Scientist: The target is a protein from Pseudomonadota with an Activator of Hsp90 ATPase homologue 1/2-like C-terminal domain. Its sequence is: MSAQLADDELLITRDFDAPASLLFSLWSEVEHFSKWMGPEGFECPEAEIDFRIGGKYRGMIRSKDHGDSWFGGKYREIDPPNRLVFTWTWDTGPSGEVETLITITFRENDSGLTTMTFHQSPFINVERRNSHIGGWSSLFNKLAAYAAQQQVR

The starting design is a 67-residue minibinder: SIEKELKQLKFYLFMTRESIKYLRKELADPDSTNDPEIRELIRELIRELEEQERMLMREIEEVKAQQ

The two are predicted to dock like this:
Amino acid sequence: MSAQLADDELLITRDFDAPASLLFSLWSEVEHFSKWMGPEGFECPEAEIDFRIGGKYRGMIRSKDHGDSWFGGKYREIDPPNRLVFTWTWDTGPSGEVETLITITFRENDSGLTTMTFHQSPFINVERRNSHIGGWSSLFNKLAAYAAQQQVR
Amino acid sequence: SIEKELKQLKFYLFMTRESIKYLRKELADPDSTNDPEIRELIRELIRELEEQERMLMREIEEVKAQQ
Repeated sequence: MSAQLADDELLITRDFDAPASLLFSLWSEVEHFSKWMGPEGFECPEAEIDFRIGGKYRGMIRSKDHGDSWFGGKYREIDPPNRLVFTWTWDTGPSGEVETLITITFRENDSGLTTMTFHQSPFINVERRNSHIGGWSSLFNKLAAYAAQQQVR
Repeated sequence: SIEKELKQLKFYLFMTRESIKYLRKELADPDSTNDPEIRELIRELIRELEEQERMLMREIEEVKAQQ
């Protein structure tokens, strides 16, 4: 049996009842991004996005229990509405070993459901990879709720 | 520095705790999967994260002792 995923990689696949173009815009447009970014219980009060290949993005998530965590990166690939690739770094993490690459794909089927695939690598070890599972999974619950909200007239 | 190392450890302790909280919520959710293999995988991951939490707490105390 071959392994589908190395210990330094994170892969999350989620279905959304939303068009791929909408989901893509929720990642790419700062007014949307700042409304859903951060796990449940977090807000994203600071975000800036220069949405172009080589452009930078930066944001901060805040909770009452933990405080502020800054993140940022650069866009590597932009293929609306199907694919987005960017780097990810935490400002408060260890130097030199926290930059990862995030690859997001969207595949819309004929019924209007979209499968989002979220891949992140390389983590320095399985423990760092595992630390991110809950945060991203919880954040994608917020993305789903926000996407549903944007489709209400 | 010791302060930077403590900030890093506390960040990962926090993230570890959020992952445990999320996974426990998944197991308790009546609308989540009832596949016993998937449920067991989630329980195994929780156990690994709980061990990681204990290790991070010990590391934080060890680094604090260096001050």

What does the site look like?

Colleague: It centers on a target helix running through E127, S131 and S138, flanked by W90 on a strand and loop residues such as F42, H66 and T92. The binder's first helix lies across this surface, and its second meets the target around E127, N130 and I133. Every structure and outcome here is a computer prediction, with nothing measured.

Scientist: What happens with F to H at position 14 of the binder?

Colleague: That variant ranks worse. F14, on the first helix, rests against the target's F42 and H66, and with histidine the binder has no reliable placement. A more polar ring may suit this patch less well. The parent sequence, meaning the best design so far, stays as it is.

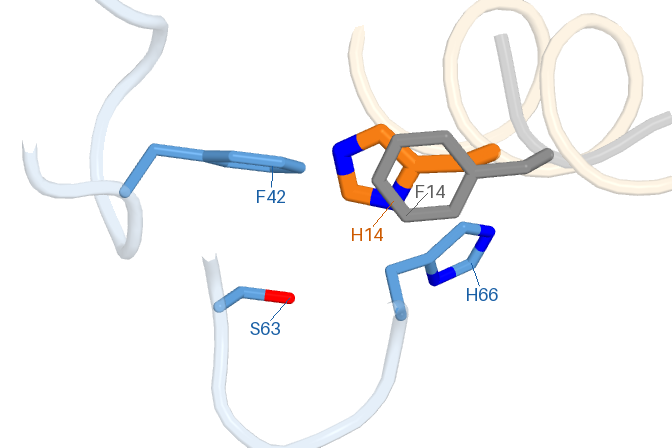
F to H at position 14 is shown near target F42 and H66, with the old side chain gray, the new one orange and target residues blue. Each close-up shows one of several predicted models, with close polar atoms joined by dashes; the text follows the consensus of the predictions, so the two can differ.

Scientist: And Q to K at position 52?

Colleague: Predicted binding is far weaker, so Q52 stays. From the second helix, it lies against target E127 and hydrogen bonds to that residue's backbone and to S131. The lysine variant's position is uncertain. Glutamine can both donate and accept hydrogen bonds, whereas lysine only donates and adds a charge, which may be the difficulty.

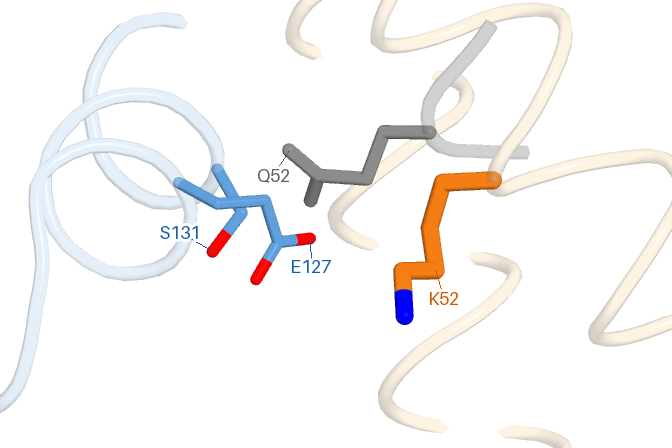
Q to K at position 52 is shown with target E127 and S131.

Scientist: What about M to K at position 15?

Colleague: The calculation disfavors it, and M15 is retained. This first-helix methionine nestles against the target's S131 and H132. Lysine yields no dependable model of the complex, so I can only infer that burying a charge there is costly.

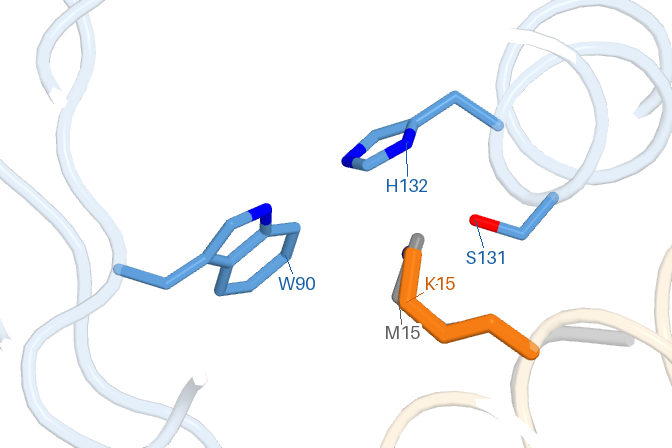
M to K at position 15 appears beside target W90, S131 and H132.

Scientist: How does Q to S at position 52 fare?

Colleague: It ranks worse and is dropped. Serine still touches target E127 but makes neither of glutamine's hydrogen bonds. Elsewhere, binder Y12 and T16 lose their contacts with S131, and binder L45 leaves N130. Taken with lysine, this suggests the position needs both glutamine's reach and its neutral amide.

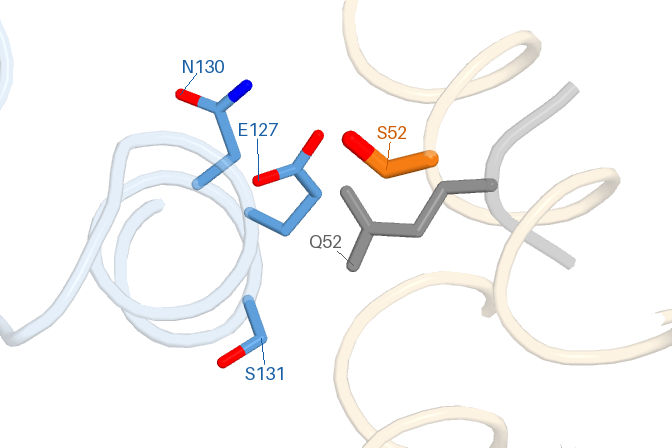
Q to S at position 52 is drawn with target E127, N130 and S131.

Scientist: Suppose a variant combines Q to Y at position 8 with I to E at position 38?

Colleague: The pair is predicted to improve binding, and both swaps enter the parent sequence. On the first helix, Q8 touches target P94, whereas tyrosine lies against T92 and R128 and hydrogen bonds to R128. Binder Y12 also gains contact with H132. Position 38, on the second helix, has no steady target contact with either residue. The contacts point toward the tyrosine, but neither swap appears alone, so the credit cannot be assigned.

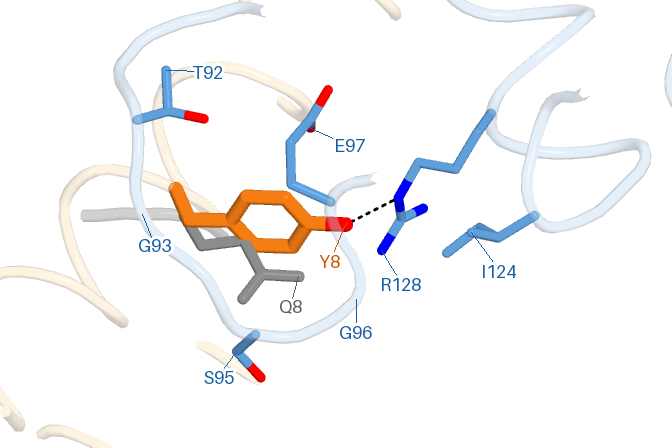
Q to Y at position 8 is shown among target residues including T92, S95 and R128.

Scientist: What does L to R at position 45 do?

Colleague: It ranks far worse, so the parent sequence keeps leucine. L45, on the second helix, sits against target N130 and I133. Arginine preserves those contacts, and binder Y8 picks up G93, but the new positive charge lands near the target's R129. Repulsion may contribute.

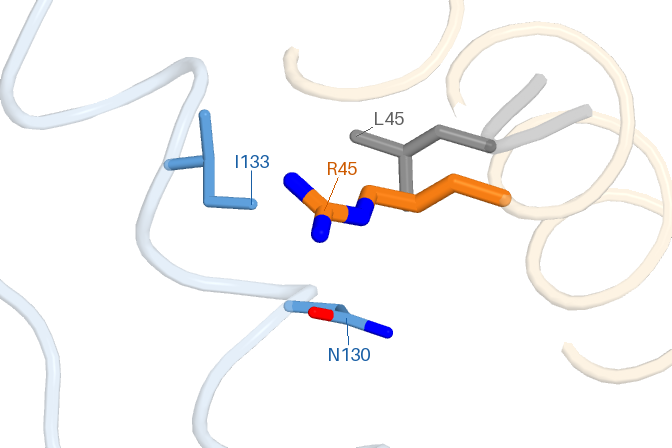
L to R at position 45 is shown with target N130 and I133.

Scientist: And L to F at position 45?

Colleague: This is strongly disfavored too, and L45 stays. Phenylalanine also meets target N130 and I133, and binder Y8 again gains G93, so the contacts don't explain the drop. Since a neutral residue also fares badly, charge cannot be the whole story at this position. Leucine's size and shape may be what matters.

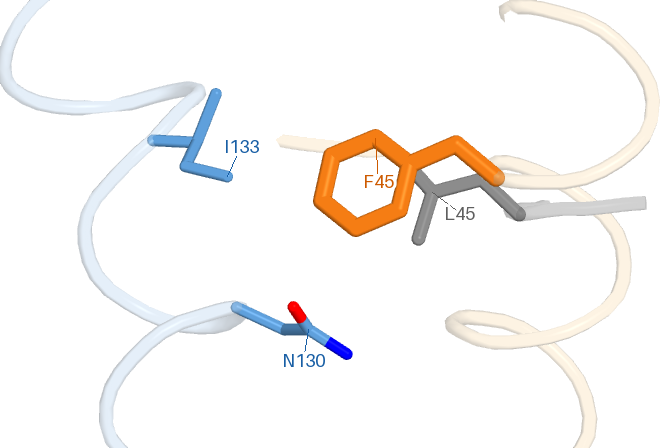
L to F at position 45 is drawn beside target N130 and I133.

Scientist: What about Y to W at position 12 together with M to H at position 15?

Colleague: Predicted binding is much weaker, and neither swap is kept. In the parent sequence, Y12 on the first helix hydrogen bonds to target E97 and lies against R128, S131 and H132. Tryptophan touches all of these and W90, but lacks the hydrogen bond. Histidine trades methionine's packing against S131 and H132 for a hydrogen bond to target S69. Binder Q52 also loses its bond to the E127 backbone. Either swap, or both, could be responsible.

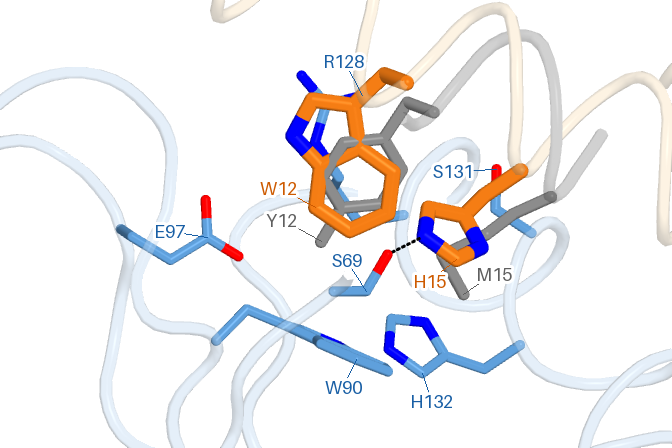
Y to W at position 12 and M to H at position 15 appear with target S69, W90, E97, R128, S131 and H132.

Scientist: How about F to M at position 14?

Colleague: The calculation favors it, and M14 joins the parent sequence. Methionine touches the same target residues as phenylalanine, F42 and H66, so the contacts alone give no reason. Perhaps a flexible nonpolar chain settles against those rings more easily than either phenylalanine or histidine does.

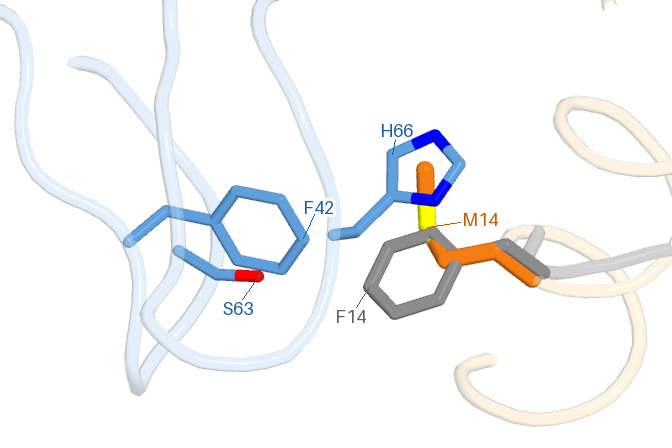
F to M at position 14 is shown near target F42, S63 and H66.

Scientist: What comes of E to F at position 18?

Colleague: Predicted binding is stronger, so F18 is carried forward. On the first helix, E18 touches only target F42, while phenylalanine also reaches P39, G134, G135 and S138. Glycines have no side chain and leave room for a flat ring to approach the backbone. That broader packing plausibly outweighs the loss of a salt bridge between binder K25 and target E40.

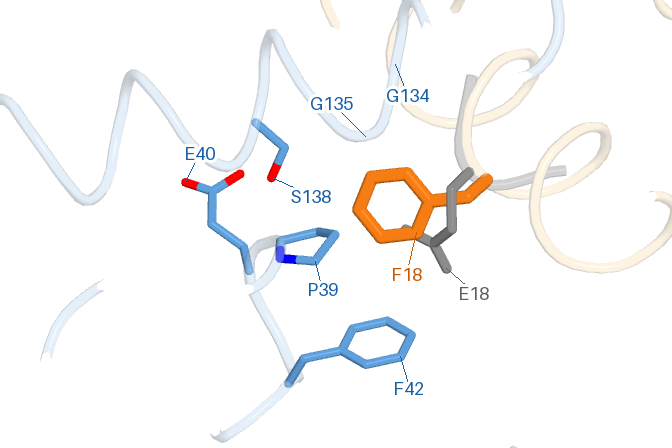
E to F at position 18 is drawn with target P39, E40, F42, G134, G135 and S138.

Scientist: And F to Y at position 11?

Colleague: That is predicted to impair binding severely, and F11 remains. This first-helix ring rests on target S69, W90 and T92, and tyrosine loses W90. Binder Y12 also parts from H132, while binder T16 and Q52 lose their hydrogen bonds to S131. The added hydroxyl may not fit, shifting the binder enough to disturb contacts farther away.

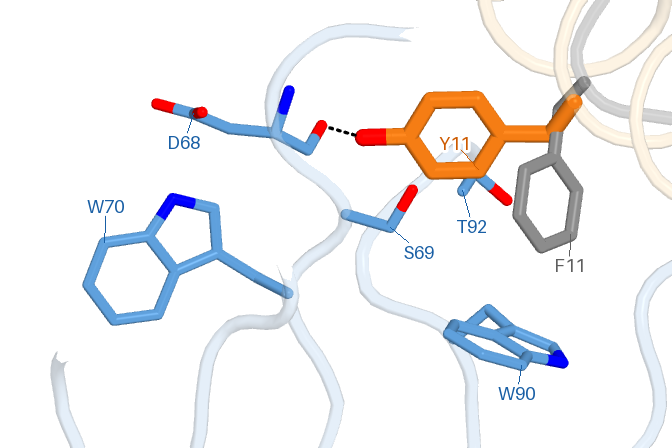
F to Y at position 11 is shown among target residues including S69, W90 and T92.

Scientist: What happens with F to N at position 18?

Colleague: It ranks worse than the parent sequence, which is unchanged. Asparagine only grazes target P39, F42, G134 and G135, and no longer reaches S138. Binder Y8 gains contact with G93, and binder S19 bonds to the N130 backbone, but these apparently cannot replace the ring's packing.

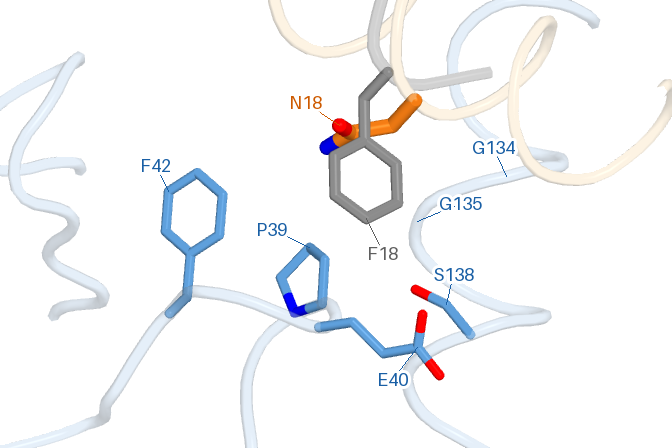
F to N at position 18 appears near target P39, F42, G134, G135 and S138.

Scientist: And F to D at position 18?

Colleague: The calculation disfavors that as well, so F18 stays. Aspartate hydrogen bonds to the backbone of target G135, binder S19 bonds to the N130 backbone, and binder K25 regains its salt bridge with E40. The ring's packing is gone, however. With glutamate, asparagine and aspartate all behind phenylalanine, this patch seems to value nonpolar coverage over extra polar bonds.

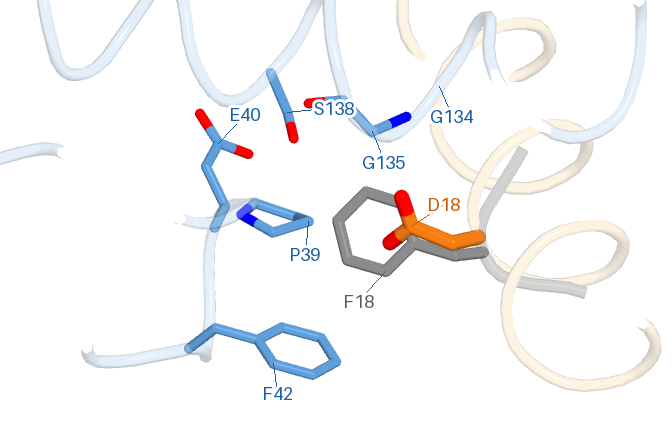
F to D at position 18 is shown with target residues including E40, F42 and G135.

Scientist: What about S to K at position 19?

Colleague: Predicted binding is far weaker, and serine is kept. S19, on the first helix, hydrogen bonds to the target backbone at S131 and G134. With lysine, the binder cannot be placed with any certainty. The helices probably come too close here to admit a long side chain.

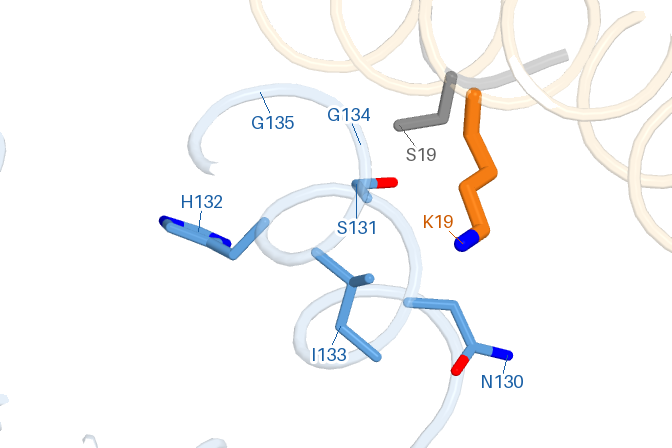
S to K at position 19 is drawn against the target stretch from N130 to G135.

Scientist: How does L to R at position 49 fare?

Colleague: It ranks much worse and is dropped. L49, on the second helix, leans on target N130, and the arginine variant gives no trustworthy arrangement to inspect. Its bulk, its charge or both may be at fault.

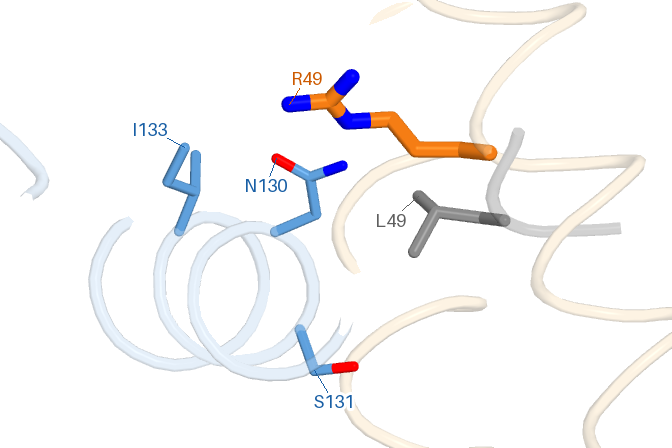
L to R at position 49 appears beside target N130, S131 and I133.

Scientist: And Y to L at position 12?

Colleague: The swap is heavily disfavored, so Y12 stays. Leucine still touches target R128 but loses S131, H132 and the hydrogen bond to E97. Binder T16 and Q52 also lose their bonds to S131. Tyrosine seems to supply both a broad ring and a well-placed hydroxyl, a combination that neither leucine nor tryptophan offers.

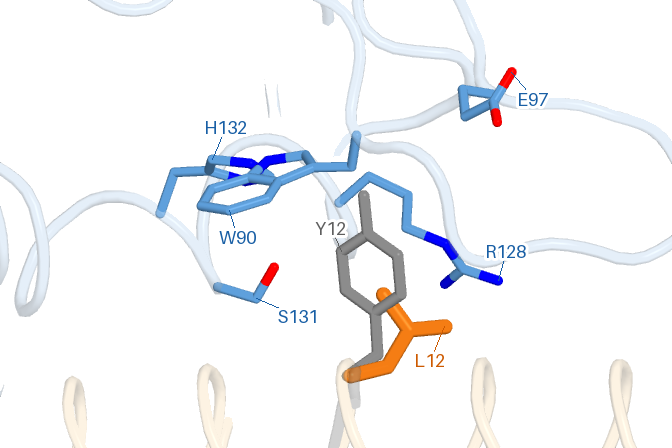
Y to L at position 12 is shown with target W90, E97, R128, S131 and H132.

Scientist: Which design comes out best overall?

Colleague: The one carrying Q to Y at position 8, F to M at position 14, E to F at position 18 and I to E at position 38. It ranks far better than the start, and its interface is predicted with confidence. Its sequence is: SIEKELKYLKFYLMMTRFSIKYLRKELADPDSTNDPEERELIRELIRELEEQERMLMREIEEVKAQQ

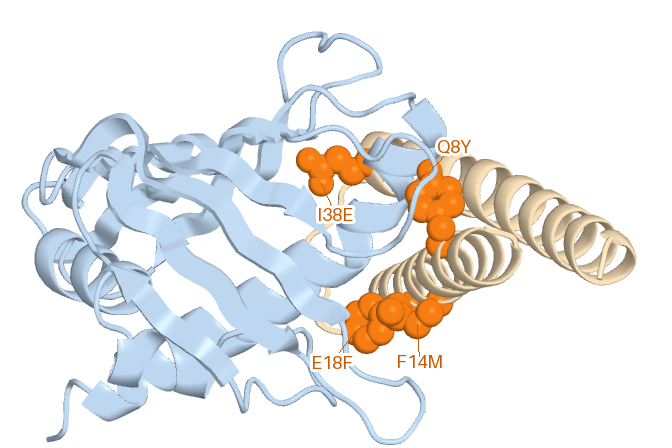
The whole final complex is shown with the target pale blue, the binder pale orange and the side chains that differ from the start as orange spheres.

Scientist: So what does this target want from a binder?

Colleague: The predictions favor a first helix with closely fitted aromatic and nonpolar side chains: phenylalanine at 11 against target W90, tyrosine at 12 reaching E97, methionine at 14 against F42 and H66, methionine at 15 against S131 and H132, and phenylalanine at 18 over G134 and G135. Tyrosine at 8, bonded to target R128, belongs to the favored design, though its separate effect is unknown.

They also favor neutral hydrogen bonding around target S131, with a small serine at binder position 19 and glutamine at 52. Binder T16 joins that network, although no variant changes it. On the second helix, leucines at 45 and 49 suit the surface around target N130 and I133.

The calculation argues against positive charges at 15, 19, 45, 49 and 52, polar replacements at 14 and 18, an added hydroxyl at 11, a bulky ring at 45, and shorter side chains at 12 and 52.